Biochemist: The target is the efflux RND transporter periplasmic adaptor subunit from Acetobacteraceae.

Target sequence: MRMYSFVSALALALMPGTVLAQTARPVAPAGMTPATTAPVPQPDIPPTAEPDSTAVPAPSVQVTAPMSAQISASMSGQLEKFPLRDGDHFHKGDVLAEFRCGQQKATLAHAHAEYIKRRGLLDVQNKMKALGQWSVSDLRSAAADERAANADLEMASAVVAQCVIEAPFDGRVSNTMVHNYQYLSAGTPMLEILDDTSLELSMIVSSMELRHLQPGTSFKVHILETDAIYPATISRISGKVDPVSKTIKVYGKLTRPAPDLLPGMTGEAQFGQ

Starting minibinder: MSKELDLRGHVPPSERKDFINEMFSELFKLAPDVLAAKFFQRGGIPIVRSEEDEEIAKEALRKVLEKRAKR

Here is the predicted structure of the unmutated complex.
Amino acid sequence: MRMYSFVSALALALMPGTVLAQTARPVAPAGMTPATTAPVPQPDIPPTAEPDSTAVPAPSVQVTAPMSAQISASMSGQLEKFPLRDGDHFHKGDVLAEFRCGQQKATLAHAHAEYIKRRGLLDVQNKMKALGQWSVSDLRSAAADERAANADLEMASAVVAQCVIEAPFDGRVSNTMVHNYQYLSAGTPMLEILDDTSLELSMIVSSMELRHLQPGTSFKVHILETDAIYPATISRISGKVDPVSKTIKVYGKLTRPAPDLLPGMTGEAQFGQ
Amino acid sequence: MSKELDLRGHVPPSERKDFINEMFSELFKLAPDVLAAKFFQRGGIPIVRSEEDEEIAKEALRKVLEKRAKR
């Protein structure tokens, strides 16, 4: 027996008491303003920063992989191979999963044998035609039988091709959800993969800087883990400003390949001329 | 590791159906039903996943071309 106690204090939470004034800095002394002054040496005046258009305090940038895909069972059956674990890398075409398909493979072998038989009978009829010893009806029948066997071969091969799920792109496994030898229903999620060869730069900029930024704007990013600078362009700007920080997400793409970057690396954007 | 191996350039487009079937038959003799099935379904451009698979595909190709040359 399960009892759920529900909390209800809903309405009263709104005593926003805000307030706090707790400043409580209580101790406060009175005359809090200290003697003013003290400071000050004479600073050097650097040449004025003509604000170069995008003098943003270096926005943080994160390298991300925007593609993640959930790979689901292509058929019902028992897994025979499930070789990858969380964090493993793979290349396009690598086996992600293989089902036990003995019956489907036997059906393919049967369809192939039938095709070979019908092709051979058609070849005999073509040789008889070349020798002048043929019947239109026999040749047409042999040709029709060969076409039918070829169609059956195509169908059986399509079924066997479903037994192996291959990686659609180069990448890595971000999560596994099943185990080898497990029986799955078609559509059961098996693993999640991400494309770590197609990188995106995610950064947060002040909403005040939006007027200087648009898709296509060039910038550079300094990635901390590689200690290198990469050229990039803005690809999109989020449609939502964070109301607490007054910032907005901006996304960029590298302008040329950067094979030394990985998802999760961080850095700072450099907008400027 | 894995790569596409386009084998269709060895015959004119008009002969590709027969070429694919001949390749399937040789692949099926040499080994794995999955390699032959994927070859068939990809229209003659298998993704080979190992050096062994690539050698099997090249051997099948050599046999098909040898048989065609005897025609």

Structural biologist: All the structures and binding effects here are computed, not measured.

Biochemist: What happens with p.Phe40Val in the first round?

Structural biologist: Phe40, on the binder's second helix, rests against the target's Leu153 and Glu154. Predicted affinity decreases sharply, and the variant cannot be placed reliably. Valine is probably too short to reach that target helix.

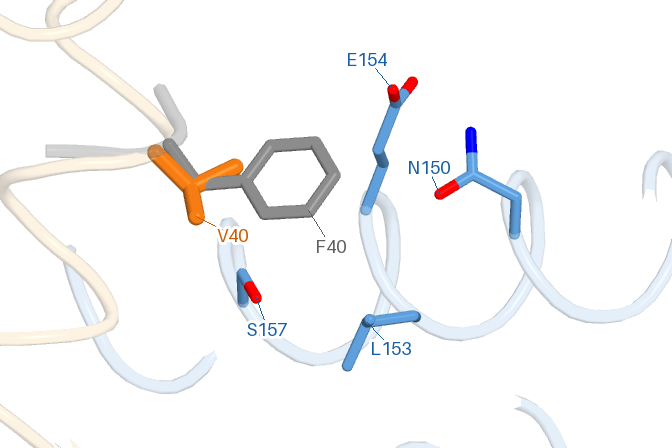
The p.Phe40Val swap near target Leu153 and Glu154, with the old side chain gray, the new one orange and target residues blue. These views use one predicted model apiece and draw its polar contacts as dashes; the discussion ignores those that don't recur across predictions.

Biochemist: And p.Phe24Arg?

Structural biologist: Phe24, on the binder's first helix, nestles among target Leu108, His112 and Leu153. The swap is predicted to diminish binding. No trustworthy complex emerges, but a charge would plausibly sit badly between leucines.

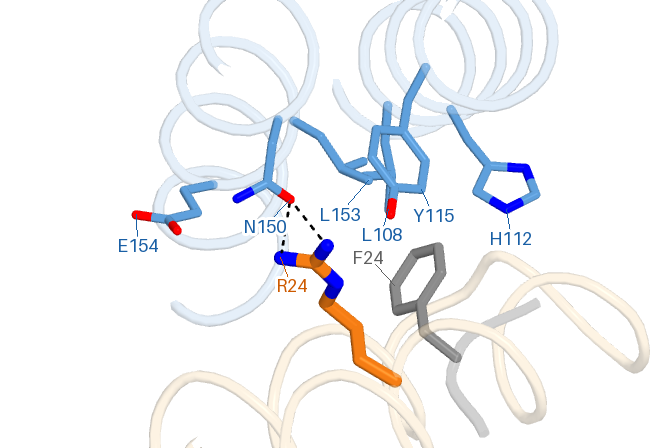
The p.Phe24Arg swap with target Leu108, His112 and Leu153.

Biochemist: What about p.Asn21Asp + p.Ala37Ile + p.Lys38Ile + p.Ile47Leu?

Structural biologist: Binder Asn21 touches target Tyr115, and Ala37 faces Ser157, Val160 and Ala161. Lys38 hydrogen-bonds to the target backbone at Ala161 and Val164 and contacts Glu166, while Ile47 grazes Gly93. This is a much poorer predicted binder, with no dependable placement. Crowding at 37 or lost hydrogen bonds at 38 could contribute, but the swaps cannot be separated.

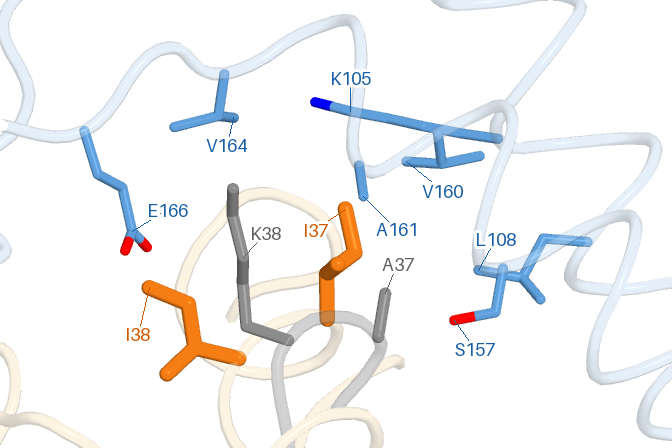
The p.Ala37Ile and p.Lys38Ile swaps near target Ser157, Val160, Ala161, Val164 and Glu166.

Biochemist: How does p.Ser2Arg + p.Phe24Leu fare?

Structural biologist: Binder Ser2 meets a target loop, touching Gly93 and hydrogen-bonding to Asp94, and Phe24 fills its site between the leucines. The modelled interface deteriorates, and the arrangement becomes uncertain. Leucine may underfill the ring's space, though the arginine could equally be responsible.

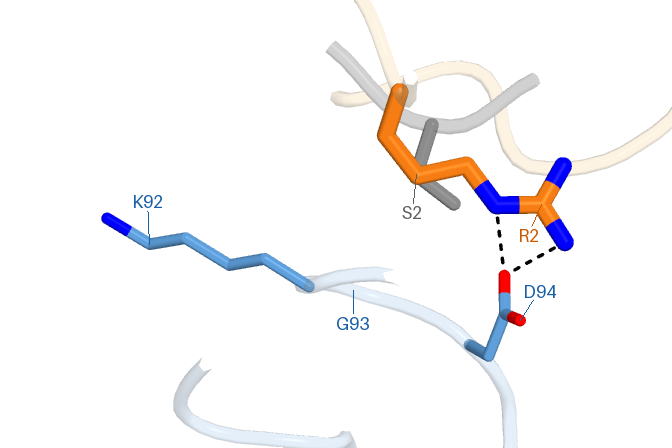
The p.Ser2Arg swap beside target Lys92, Gly93 and Asp94.

Biochemist: Next is p.Lys38Val + p.Arg49Tyr.

Structural biologist: Binder Lys38 holds the target backbone, and Arg49, in a binder loop, leans on target Val95. The pair is predicted to diminish binding greatly, leaving no reliable model of the complex. Valine cannot supply lysine's side-chain hydrogen bonds, but the tyrosine's share is unknown.

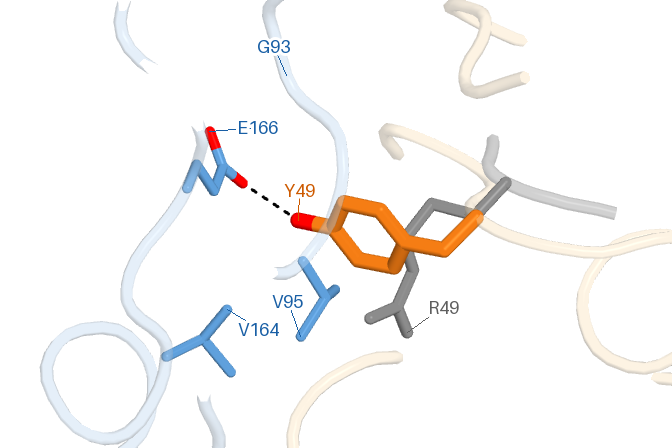
The p.Arg49Tyr swap near target Gly93, Val95, Val164 and Glu166.

Biochemist: And p.Ser2Glu + p.Asp18Tyr + p.Ser25Gln + p.Ala37Tyr?

Structural biologist: Binder Ser2 hydrogen-bonds to target Asp94, Asp18 forms a salt bridge with Arg119, Ser25 hydrogen-bonds to His112, and Ala37 lies close against the helix bearing Ser157. Predicted affinity decreases steeply, and where the binder sits is unclear. Possible causes include an acid beside Asp94, the lost salt bridge and a ring in alanine's small space.

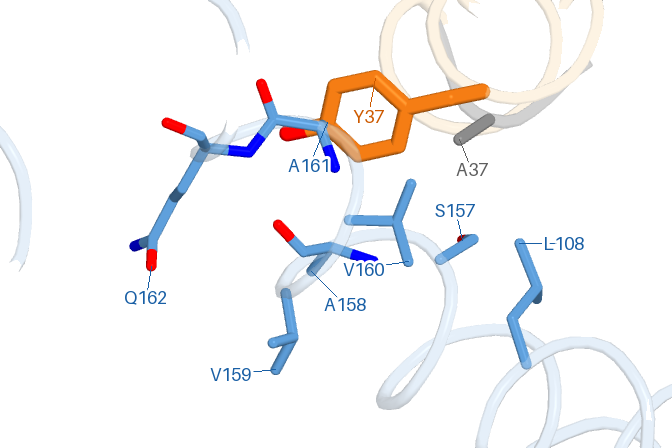
The p.Ala37Tyr swap, overlaid on the earlier design's pose, with target Ser157, Val160 and Ala161.

Biochemist: What does p.Lys38Leu do alone?

Structural biologist: The binder's lysine reaches target Ala161, Val164 and Glu166, where a helix gives way to a strand. The variant is a far poorer predicted binder, without a credible docked position. Leucine offers only hydrocarbon, so the site probably needs the charged, hydrogen-bonding tip.

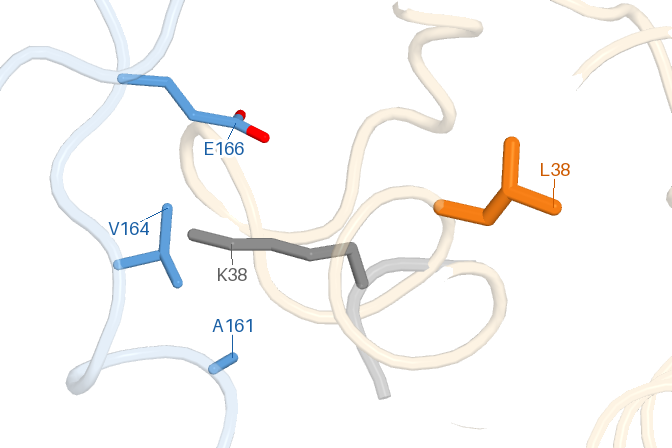
The p.Lys38Leu swap, overlaid on the earlier design's pose, with target Ala161, Val164 and Glu166.

Biochemist: Then p.Glu4Phe + p.Lys17Gly + p.Ala37Gln + p.Arg42Ile?

Structural biologist: Binder Glu4 and Arg42 form salt bridges with target Lys92 and Glu166, respectively. Lys17 brushes Asn150, and Ala37 faces Val160 and its neighbours. The modelled interface deteriorates badly, and no placement is convincing. Lost charge pairs, a helix-loosening glycine or bulk at 37 might each matter.

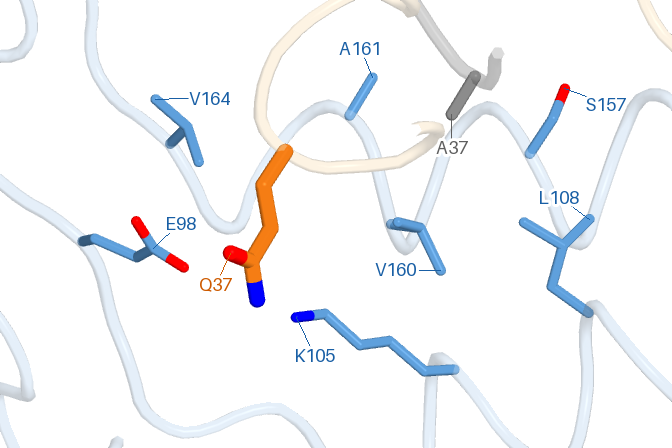
The p.Ala37Gln swap, overlaid on the earlier design's pose, near target Ser157, Val160 and Ala161.

Biochemist: What about p.Ser2Asn?

Structural biologist: Binder Ser2 touches target Gly93 and hydrogen-bonds to Asp94. This swap is predicted to boost binding, so it replaces the starting design as the running best. Asparagine keeps a bond to Asp94 and adds one to the backbone of Lys92. Its longer amide seems suited to bridging that loop.

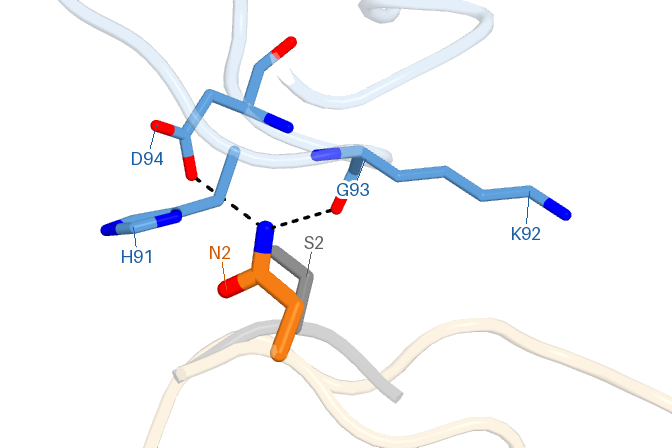
The p.Ser2Asn swap with target His91, Lys92, Gly93 and Asp94.

Biochemist: On that background, what does p.Phe28Met + p.Asp33Leu + p.Val34Ile + p.Phe40Arg do?

Structural biologist: Binder Phe28 covers target Leu108, Ala109 and His112. Asp33 touches Lys105, Val34 meets Val164, and Phe40 here rests on Glu154. Predicted affinity increases, and all four swaps join the running best.

Met28 retains Leu108 and His112, Leu33 lies against Lys105, Ile34 reaches both Lys105 and Val164, and Arg40 forms a salt bridge with Glu154. Binder Gln41, however, loses its hydrogen bonds to Glu154 and Ser157. The charge pair and extra hydrocarbon around Lys105 may help, but no single swap can take the credit.

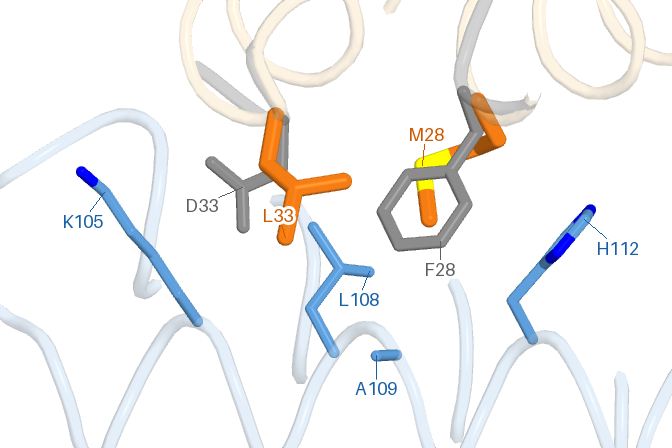
The p.Phe28Met and p.Asp33Leu swaps with target Lys105, Leu108, Ala109 and His112.

Biochemist: And p.Asn2Ser?

Structural biologist: Binder Asn2 links the target's Lys92 backbone and Asp94. The result is a poorer predicted binder, so the running best stands. Serine touches Gly93 and bonds to Asp94, including its backbone, but misses Lys92, which again suggests that the amide's reach is useful.

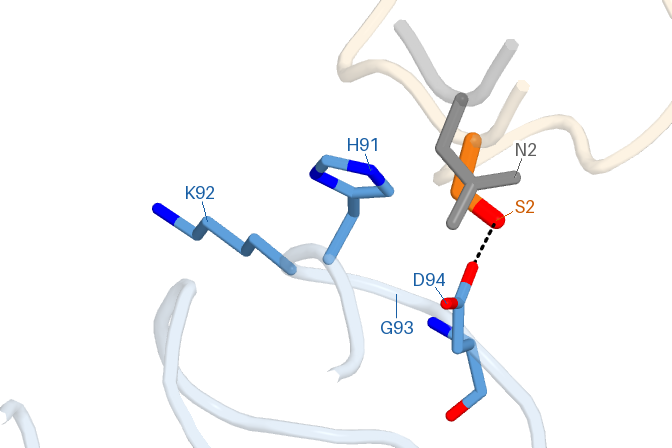
The p.Asn2Ser swap beside target Lys92, Gly93 and Asp94.

Biochemist: What about p.Asn2Ser + p.Ile34Trp?

Structural biologist: Binder Asn2 has those same loop bonds, and Ile34 touches target Lys105 and Val164. The modelled interface improves, and both swaps carry into the running best.

Ser2 now only skims Lys92 and Asp170, while Trp34 spans Val95 and Val164. Elsewhere, binder Asp18 gains a salt bridge to Arg119 and Asn21 a hydrogen bond to Tyr115, though Met28 leaves Leu108. Since the serine alone was unfavorable, tryptophan is the likely source of the gain, perhaps because its broad ring covers both valines.

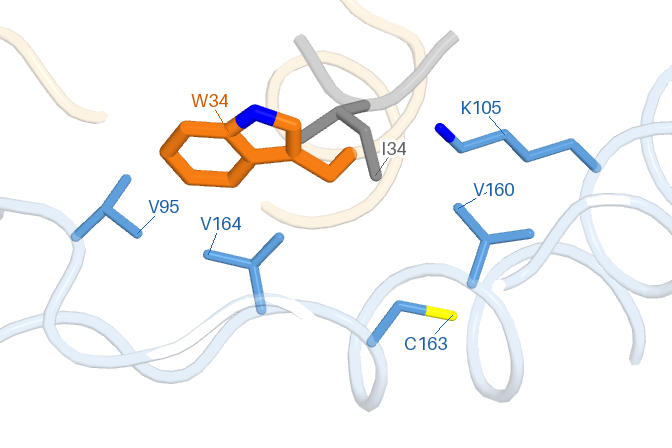
The p.Ile34Trp swap with target Val95, Lys105 and Val164.

Biochemist: How does p.Lys38Asn fare?

Structural biologist: In the running best, binder Lys38 bonds to the target backbone at Ala161 and Val164 and forms a salt bridge with Glu166. Predicted affinity decreases sharply. Asn38 manages only a hydrogen bond to Glu166, and the first helix loses contacts with Arg119 and Tyr115. Polarity alone seems insufficient, so lysine's length and charge probably both count.

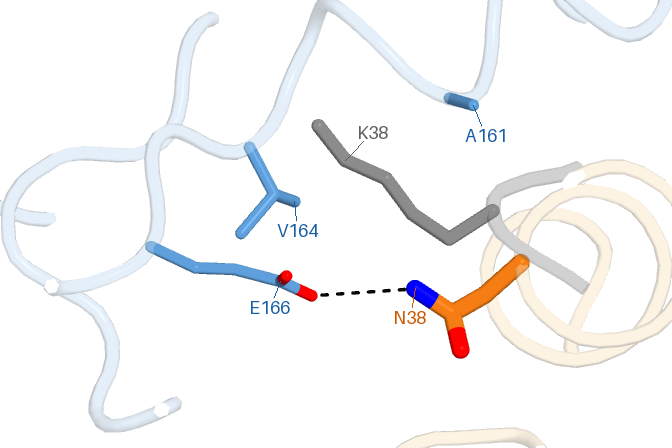
The p.Lys38Asn swap with target Ala161, Val164 and Glu166.

Biochemist: And p.Met28Asn?

Structural biologist: Met28, on the binder's first helix, lies against target His112. The swap is predicted to diminish binding severely. Asn28 hardly reaches the histidine, and binder Lys38 and Ile47 lose their salt bridge and contact, respectively, with Glu166. A short polar group probably covers this surface less well than methionine or phenylalanine.

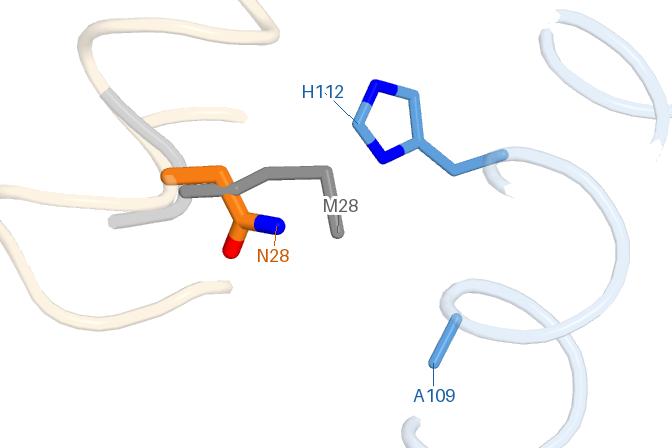
The p.Met28Asn swap with target Ala109 and His112.

Biochemist: What happens with p.Asn21Asp + p.Arg40Leu?

Structural biologist: Binder Asn21 hydrogen-bonds to target Tyr115 and Asn150, and Arg40 now lies along Leu153. This is a much poorer predicted binder, with no reliable placement. Aspartate lacks the amide's hydrogen-bond donor, and leucine may fall short, as valine seemed to. Either could be responsible.

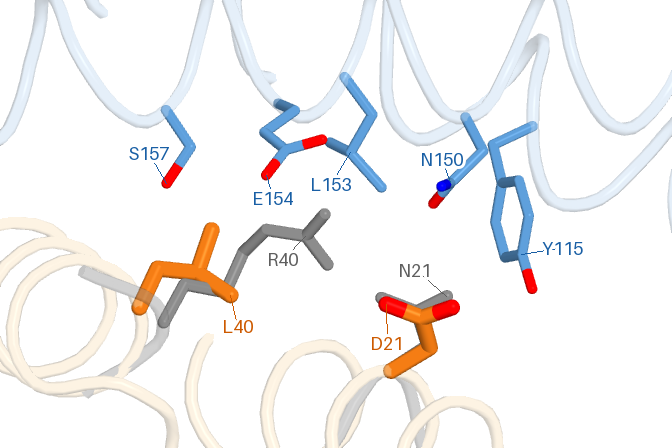
The p.Asn21Asp and p.Arg40Leu swaps, overlaid on the earlier design's pose, with target Tyr115, Asn150, Leu153 and Glu154.

Biochemist: Which design is best overall?

Structural biologist: The one from the p.Asn2Ser + p.Ile34Trp round. It is a far better predicted binder than the start, with a confidently modelled interface, and its net changes are p.Phe28Met + p.Asp33Leu + p.Val34Trp + p.Phe40Arg.

Final sequence: MSKELDLRGHVPPSERKDFINEMFSELMKLAPLWLAAKFRQRGGIPIVRSEEDEEIAKEALRKVLEKRAKR

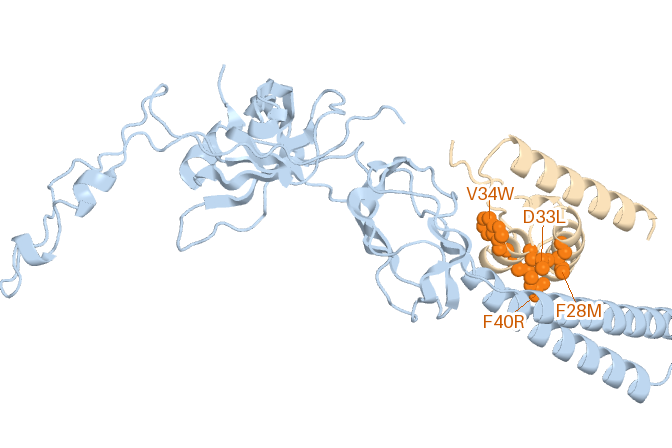
The final complex, with the target pale blue, the binder pale orange and side chains that differ from the start as orange spheres.

Biochemist: So what does this target want from a binder?

Structural biologist: The predictions favor two helices with large side chains over its nonpolar patches and well-placed polar anchors. On the binder's second helix, that means lysine at 38 for the target's backbone and Glu166, tryptophan at 34 over Val95 and Val164, and a large residue at 40, phenylalanine or arginine, beside Leu153. On the first, it means phenylalanine at 24 among Leu108, His112 and Leu153, and methionine or phenylalanine at 28 against His112.

Binder Asp18, Asn21, Ser25 and Leu33 also make contacts, and alanine at 37 seems to suit a tight space, but these were only changed alongside other swaps. Asparagine at 2 helps the modelled interface, though it is untested with Trp34.

The predictions argue against hydrophobic or short replacements at 38, arginine at 24, asparagine at 28 and valine at 40, and more tentatively against bulk at 37 or aspartate at 21.